Side-chain variants of a nanobody designed against ClpS

A site that mixes aromatic and aliphatic side chains with carboxylates asks a binder to cover nonpolar surface without stranding charged groups away from water or hydrogen-bond partners. The target here, the ATP-dependent Clp protease adapter protein ClpS from Caldilineaceae, presented such a site.

Target sequence: MAVNPSGCIYTARKERRWTMSESAVQPTPQTNQMKMTPEMDVEQQTASTAQPSTEGMARVIIHNDDVTPYEYVIDILGGVFMLSEEIADHIAWTAHTKGQAVVVVRPRAEAEKLAKIAQGRAKRDGFPLTFSLETES

Starting nanobody sequence: EVQLVESGGGLVQAGGSLRLSCAASGFTVSDYYMGWYRQAPGKQRVVVASINKYGSINYPDSVKGRFTISRDNAKNTVYLQMNSLKPEDTAVYYCAKYTSGRGYSFHWGQGTQVTVSS

Modelled complex:
């Protein structure tokens, strides 16, 4: 697909300001941040921190097809999943060469919403592009 | 101003042929992804042929071997040659220009009716 020649996409991004917080003080005063931990369970709490939780995470998978334009895939990945053009290009290329690719990993409800938005846009635009979910656990 | 004007639709018997034309103005067709789409009554609009700025062409299986997209850059026109037409090809056919990038969009023509009688 051709590059968009419209230069009016976003002059607004040129106004990107530096930091919004001129007093961005990193010392969050967490030195004495009190975790309201009950004294009763402190020992078990420290012993059980070995297990990172991945419950509820899902992978959004994009699937290759023979008709959806490469540039459209990049644009939908950027517009729906907020991915950079570079990352979107790598994902689109992976889907093209391997048949599918992981787009993002998100909590399941969010992953489902994003996949539905992307698939709905593709359907409205007349393409057979599909997205599916895989449990990450 | 981007304009796309389709022509060449009509009534044809099954097995026949039609050639659709899409005259473009306001942009150069060879700089963009151009496509032909169709929408049958009660169905969603779907792509049936496309050509990108590099000349790469794609067709869905339902029309591959029967439909051919081409462009004439001197006339700034995109064509769809439709051969071996079937009643299932009956639809309104649209030419479309895809503009990529953030805020991507399609520009559509008015459509031209193709009716294939059995």
């Amino acid at each position: 697909m051709a590059v968009n020649p419209s230069g009016c996409i976003y002059t607004a991004r040129k106004e990107r300001r530096w930091t919004m917080s001129e007093s961005a003080v990193q010392p969050t005063p967490q030195t004495n941040q009190m975790k309201m931990t009950p004294e009763m369970d402190v020992e078990q709490q420290t012993a059980s921190t070995a297990q990172p939780s991945t419950e509820g995470m899902a992978r959004v998978i994009i699937h290759n097809d023979d008709v959806t334009p490469y540039e459209y895939v990049i644009d939908i990945l950027g517009g729906v999943f907020m991915l950079s053009e570079e990352i979107a290009d790598h994902i689109a290329w992976t889907a093209h060469t391997k048949g599918q690719a992981v787009v993002v990993v998100r909590p399941r409800a969010e992953a489902e919403k994003l996949a539905k938005i992307a698939q709905g846009r593709a359907k409205r635009d007349g393409f057979p592009l599909t997205f599916s979910l895989e449990t990450e656990s | 101003e981007v304009q796309l004007v389709e022509s060449g639709g009509g009534l044809v018997q099954a097995g026949g042929s039609l050639r659709l034309s899409c005259a473009a103005s306001g942009f150069t067709v060879s700089d963009y992804y151009m496509g032909w789409y169709r929408q049958a009554p009660g169905k969603q609009r779907v792509v049936v042929a496309s050509i990108n700025k590099y000349g790469s062409i794609n067709y869905p299986d339902s029309v591959k071997g029967r439909f051919t997209i081409s462009r004439d850059n001197a006339k700034n026109t995109v064509y769809l040659q439709m051969n071996s037409l079937k009643p299932e090809d009956t639809a309104v056919y649209y030419c479309a220009k895809y503009t990529s990038g953030r805020g991507y969009s399609f520009h559509w023509g008015q459509g031209t009716q193709v009716t294939v009688s059995s």

All structures and binding changes were computed, not measured in the laboratory. Numbering was sequential along each chain rather than by an antibody scheme.

Initially, the binder's framework residues Y37, V47 and P60 covered a patch formed by target V67 and F127, while its CDR3 loop met the target helix bearing E71, Y72 and D75. At each step a script applied swaps to the current lead, the best design so far.

Step 1. Y33G+F106G removed binder rings that had rested on target P69 (Y33, in CDR1) and on target Y72, D125 and F127 (F106, in CDR3). Introducing the pair lowered predicted affinity. No reliable pose emerged; lost nonpolar contact was a plausible cause, though neither swap was isolated.

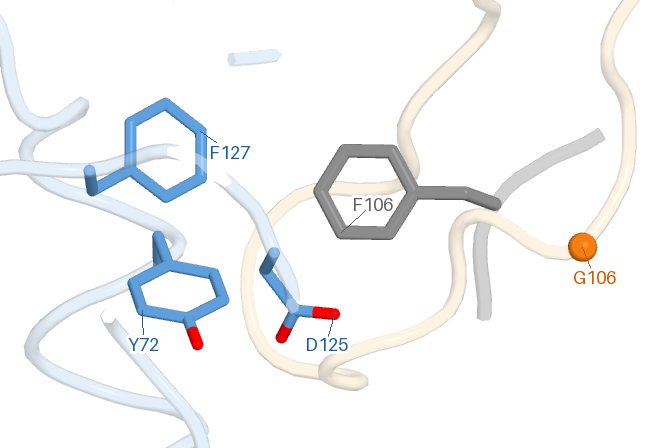
F106G overlaid on the lead's pose, with the old side chain gray, the new one orange and target Y72, D125 and F127 blue. The close-ups each come from a single predicted structure, whose polar contacts are dashed; some don't hold up in repeat predictions, and the text doesn't count them.

Step 2. Y98A+G101E altered CDR3, where Y98 had lain against target Y72, and both Y98 and the G101 backbone had hydrogen-bonded to target D75. The pair hurt predicted binding severely. The binder could not be placed with confidence, but deleting the phenol and adding an acid near D75 might both have contributed.

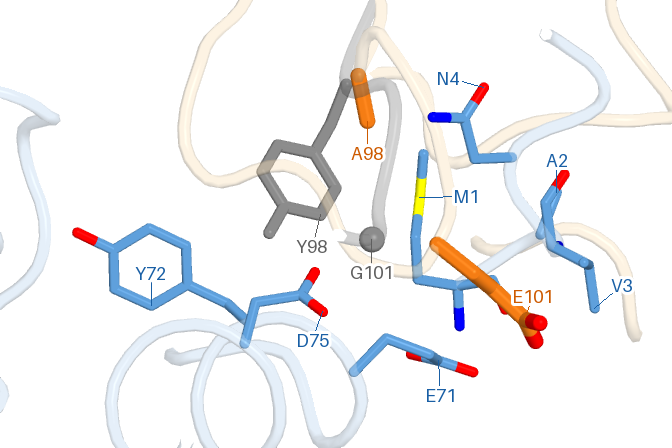
Y98A+G101E overlaid on the lead's pose, with target E71, Y72 and D75.

Step 3. Y98L+S100D replaced the same tyrosine along with binder S100, which had touched target E71. Against the target, this form was predicted to perform worse than the current lead. Its geometry was uncertain. Leucine lacked the hydroxyl that bonded to target D75, and aspartate may have repelled E71.

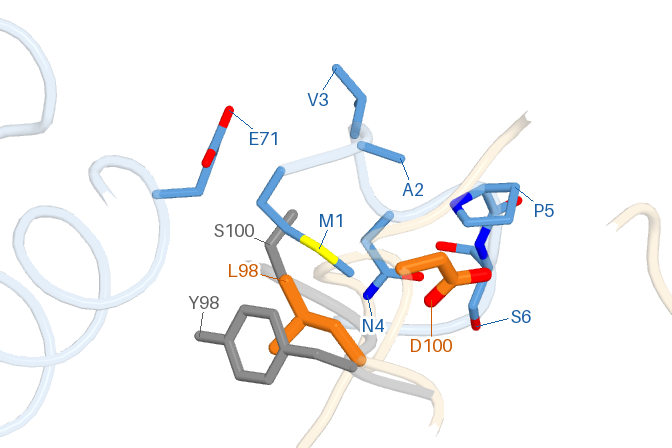
Y98L+S100D overlaid on the lead's pose, with target E71 and M1 through S6.

Step 4. T99Y changed a CDR3 residue that had made no steady target contact. Introducing it reduced modelled affinity. No dependable pose was obtained, and the contacts did not explain the loss.

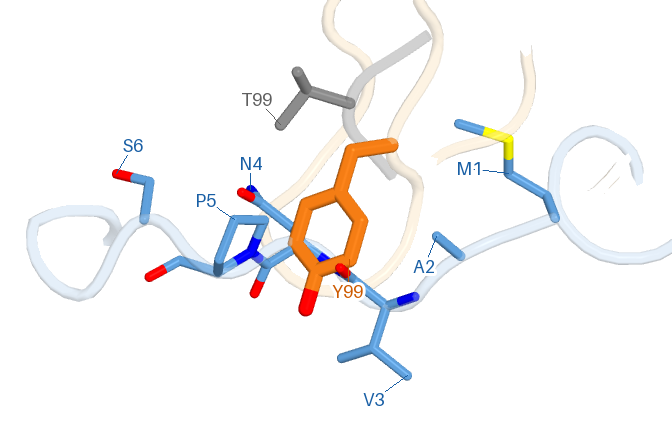
T99Y overlaid on the lead's pose, with target M1 through S6.

Step 5. Y98W+F106M concerned binder aromatics that had both leaned on target Y72. The swaps weakened predicted binding and left the complex poorly defined. Both replacements were large and hydrophobic, suggesting that shape or hydrogen bonding also mattered at one position or both.

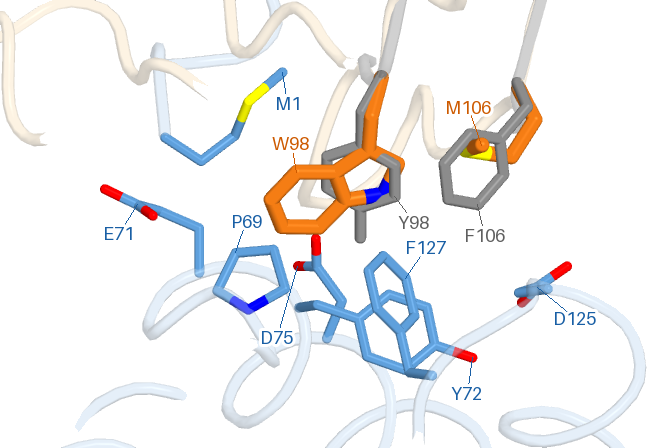
Y98W+F106M overlaid on the lead's pose, with target Y72, D75, D125 and F127.

Step 6. N52I+G101V placed branched side chains at CDR2 residue N52, which had no consistent partner, and at G101, whose backbone had bonded to target D75. This form performed worse than the current lead in the prediction. The pose was unresolved; valine may have restricted a backbone conformation open to glycine, but the swaps were not separated.

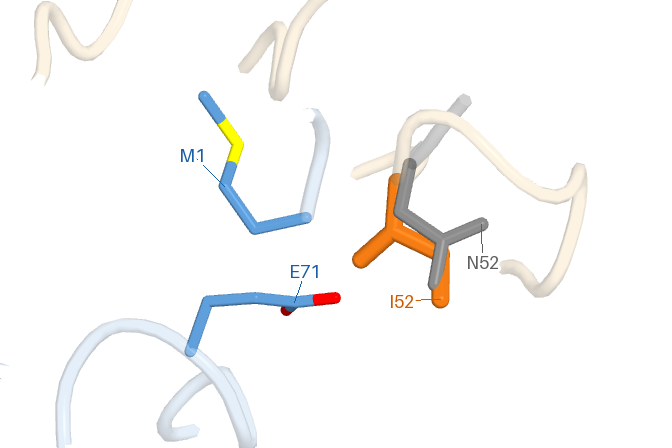
N52I overlaid on the lead's pose, with target M1 and E71.

Step 7. S100N exchanged the binder serine beside target E71 for a larger, still neutral residue. Introducing the amide lowered expected affinity. New contacts could not be assigned, although limited room at this loop position was one possible explanation.

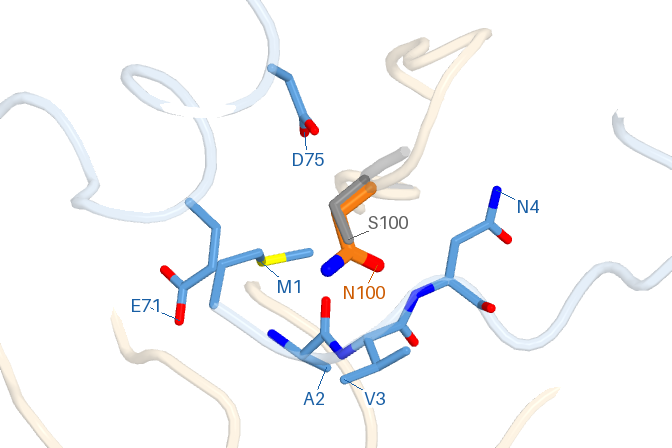
S100N overlaid on the lead's pose, with target E71, D75 and M1 through N4.

Step 8. N52F+Y104W enlarged the binder's unengaged N52 and its CDR3 residue Y104, which had sat against target Y72 and D75. The combination impaired computed binding. Placement was unreliable, and either new ring might have been too bulky.

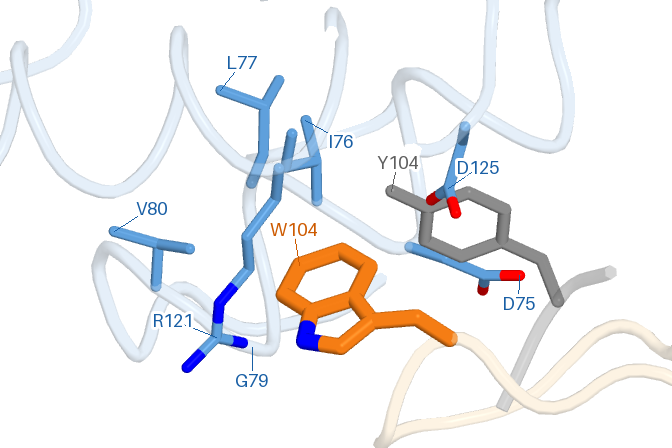
Y104W with target D75, I76, R121 and D125.

Step 9. D31V+Y104S paired a swap at CDR1 residue D31, which lacked a lasting contact, with removal of the same Y104 ring. Against the target, this form was predicted to fall below the current lead. No clear pose resulted. Lost packing against target Y72 was a reasonable inference, though D31V could have contributed.

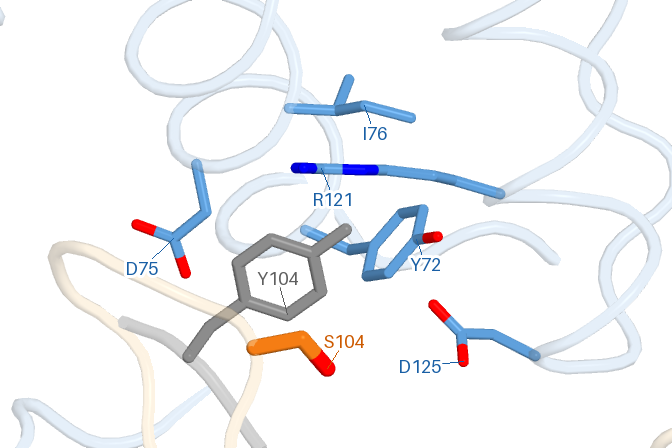
Y104S overlaid on the lead's pose, with target Y72, D75, I76 and R121.

Step 10. Y104P alone replaced the binder tyrosine that met target Y72 and D75. Introducing proline decreased predicted affinity. The arrangement remained uncertain, and the missing aromatic ring, the constrained backbone or both may have been responsible.

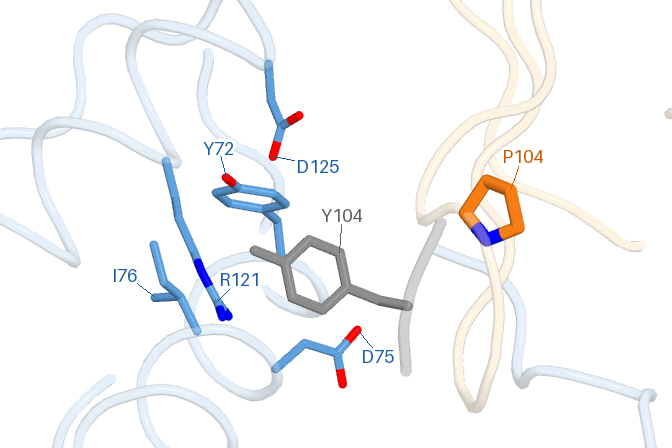
Y104P overlaid on the lead's pose, with target Y72, D75, I76 and R121.

Step 11. Y104V+F106Y shortened binder residue 104, beside target Y72 and D75, and added a hydroxyl to the ring facing target Y72, D125 and F127. The pair hurt modelled binding and gave no trustworthy pose. Valine may have covered too little surface, or the hydroxyl may have been costly to bury.

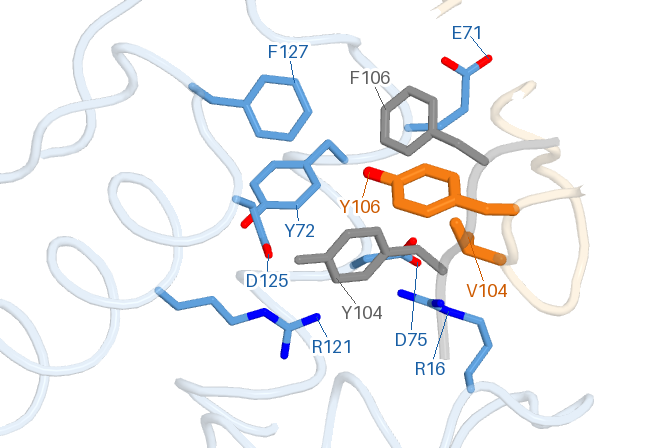
Y104V+F106Y with target Y72, D75, R121, D125 and F127.

Step 12. Y54W enlarged a CDR2 residue that had only grazed target M1 and E71. This form fared worse than the current lead in predicted binding. Its contacts could not be established, but extra aromatic bulk appeared unhelpful at this edge of the interface.

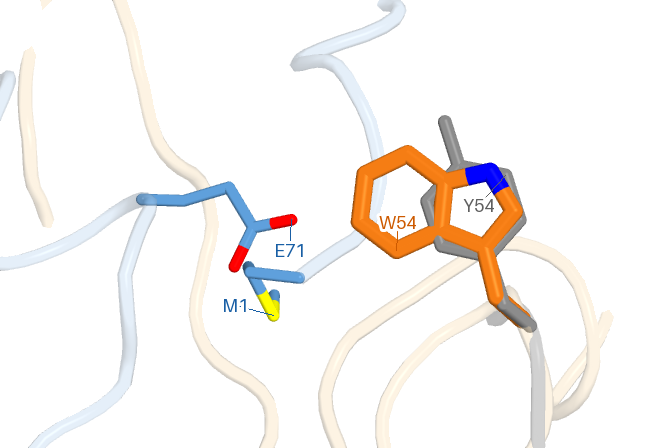
Y54W overlaid on the lead's pose, with target M1 and E71.

Step 13. F106K put a flexible cation in place of the binder ring lying against target Y72, D125 and F127. Introducing it lowered computed affinity. No convincing pose was found; presumably any attraction to D125 failed to repay the lost aromatic packing.

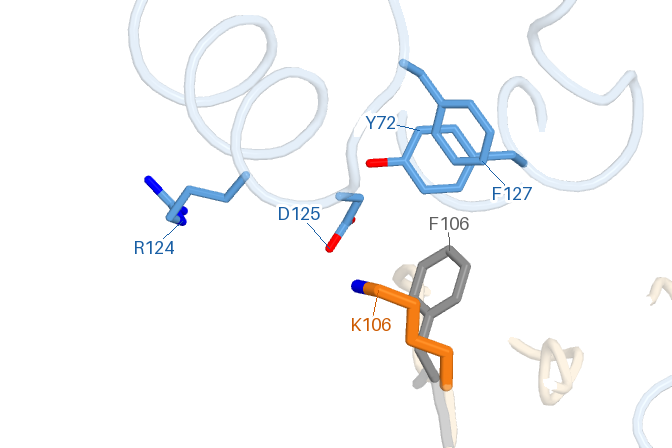
F106K overlaid on the lead's pose, with target Y72, R124, D125 and F127.

Step 14. S100R placed a long, positive side chain where the binder's serine had contacted target E71. It weakened predicted binding despite the complementary charge. The geometry was again unsettled, but the asparagine and aspartate variants had also lost ground, consistent with a preference for a small residue.

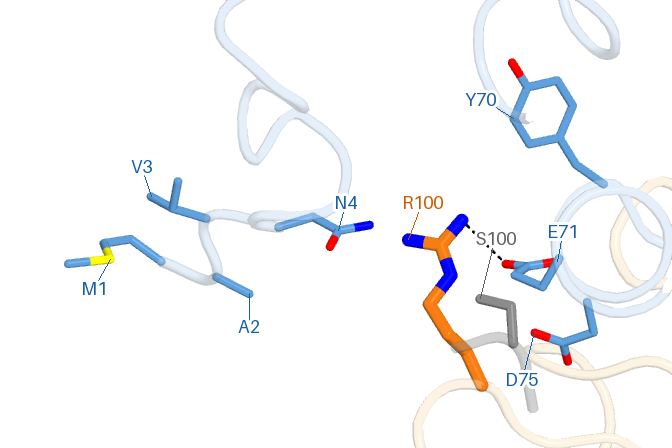
S100R with target Y70, E71, D75 and M1 through N4.

Step 15. Y54D substituted a small acid for the CDR2 tyrosine that had brushed target M1 and E71. Against the target, this form was predicted to outperform the current lead, until then the starting design, and was carried forward. The pose shifted, and D54 held no steady target contact, so direct contacts did not explain the gain. Together with Y54W, the result suggested that less bulk here let the binder settle more favorably.

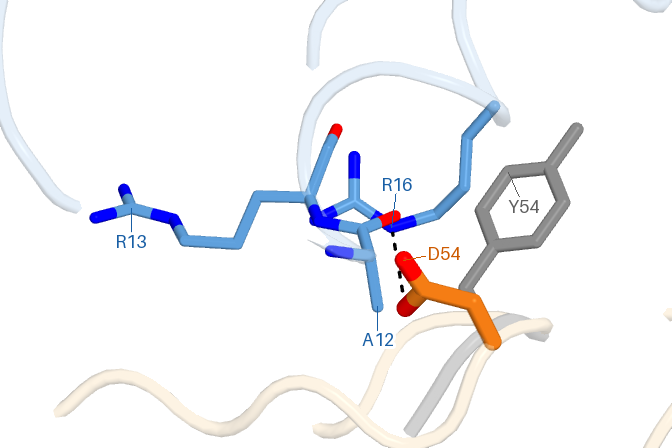
Y54D with the previous binder overlaid on the new pose, showing target A12, R13 and R16.

Step 16. G101I+Y104F, made on the Y54D design, replaced the glycine whose backbone bonded to target D75 and removed the hydroxyl from the ring against target Y72 and D75. Introducing the pair lowered predicted affinity, and it was not retained. In a shifted pose, I101 kept the backbone bond and touched target V3, while F104 reached target I76 and R121 as well as Y72 and D75. These added contacts did not account for the loss; strain from a branched residue at 101 was possible, as in step 6.

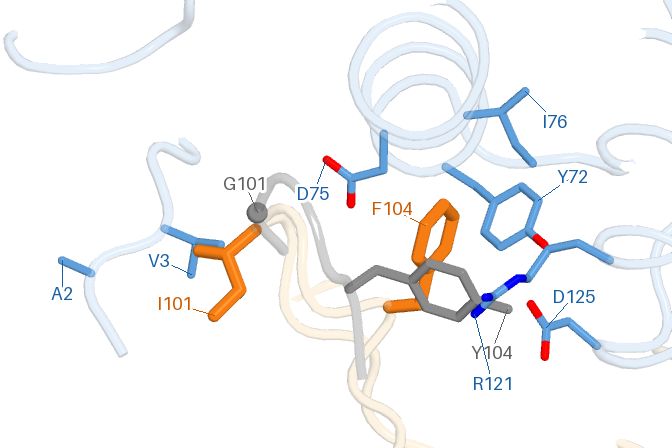
G101I+Y104F with target V3, Y72, D75, I76 and R121.

Step 17. N58S+Y104F combined the same swap beside target Y72 and D75 with shortening of CDR2 residue N58, which had lightly touched target D66 and V67. The pair helped predicted binding greatly and was carried forward. S58 remained marginal, whereas F104 lay against target Y72, D75, I76 and R121 and formed a backbone hydrogen bond with R121. As the pose moved, binder N52 gained a hydrogen bond to target E71, and binder D61 returned to the vicinity of the like-charged target D66. Losing the hydroxyl may have let the ring fit better against the helical surface, but neither swap was tested alone.

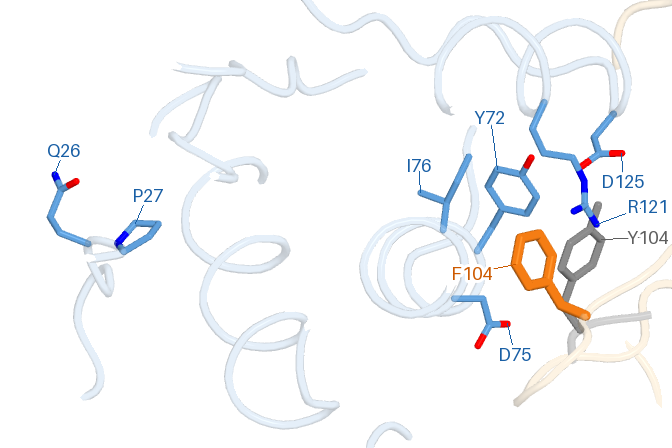
Y104F with target Y72, D75, I76, R121 and D125.

Step 18. F104K replaced the binder ring spanning target Y72, D75, I76 and R121 with lysine. This form was predicted to perform far worse than the current lead, which was kept. K104 touched only target D75, and in the altered pose binder S100 met target E71 while binder N52 lost its bond to that residue. Lysine probably could not reproduce the ring's packing and may have been repelled by R121.

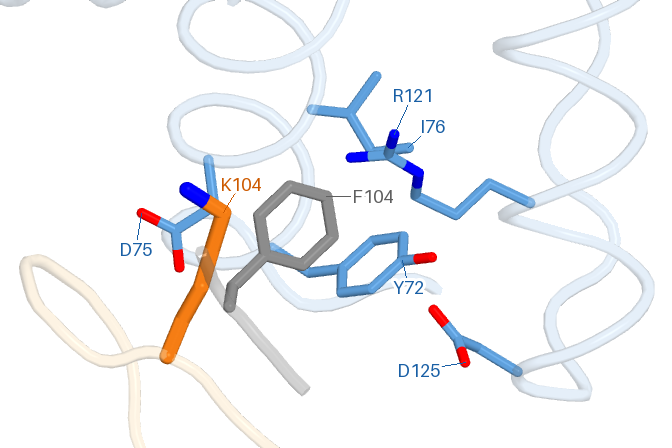
F104K with target Y72, D75, I76, R121 and D125.

The best design overall carried Y54D+N58S+Y104F. It ranked far above the start in predicted binding, and its interface was modelled with moderate confidence.

Final sequence: EVQLVESGGGLVQAGGSLRLSCAASGFTVSDYYMGWYRQAPGKQRVVVASINKDGSISYPDSVKGRFTISRDNAKNTVYLQMNSLKPEDTAVYYCAKYTSGRGFSFHWGQGTQVTVSS

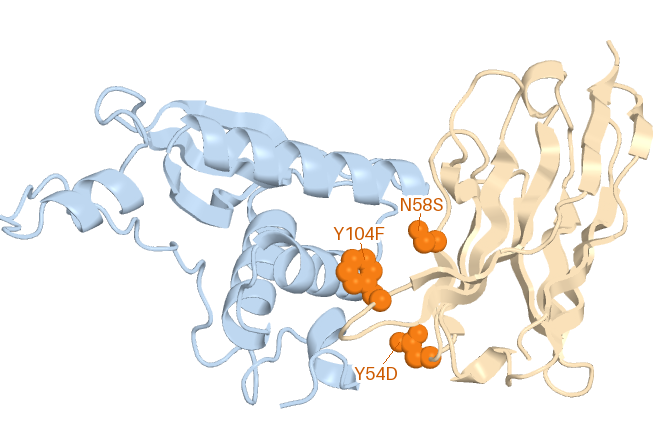
The whole final complex, with the target pale blue, the binder pale orange and the side chains of Y54D+N58S+Y104F as orange spheres.

The predictions favored a binder that presented CDR3 aromatics around target Y72: Y98 with a hydrogen bond to target D75, F104 extending to target I76 and R121, and F106 against target D125 and F127. Further hydrogen bonds ran from binder N52 to target E71 and from the binder's G101 backbone to target D75. Binder Y33, Y37, V47 and P60 covered the target loop residues V67, P69, G126 and F127, while binder Q44 and W108 met target K123 and D125, respectively; of these supporting positions, only Y33 was varied.

The favored designs kept small residues at binder positions 99 to 101, aspartate rather than an aromatic at 54, and serine at 58 together with phenylalanine at 104. The predictions argued against removing or enlarging the CDR3 rings, although much of that evidence came from paired swaps. They also disfavored lysine at 104 or 106 and arginine at 100: despite its carboxylates, this site appeared to reward well-fitted rings and neutral hydrogen-bond partners over added positive charge.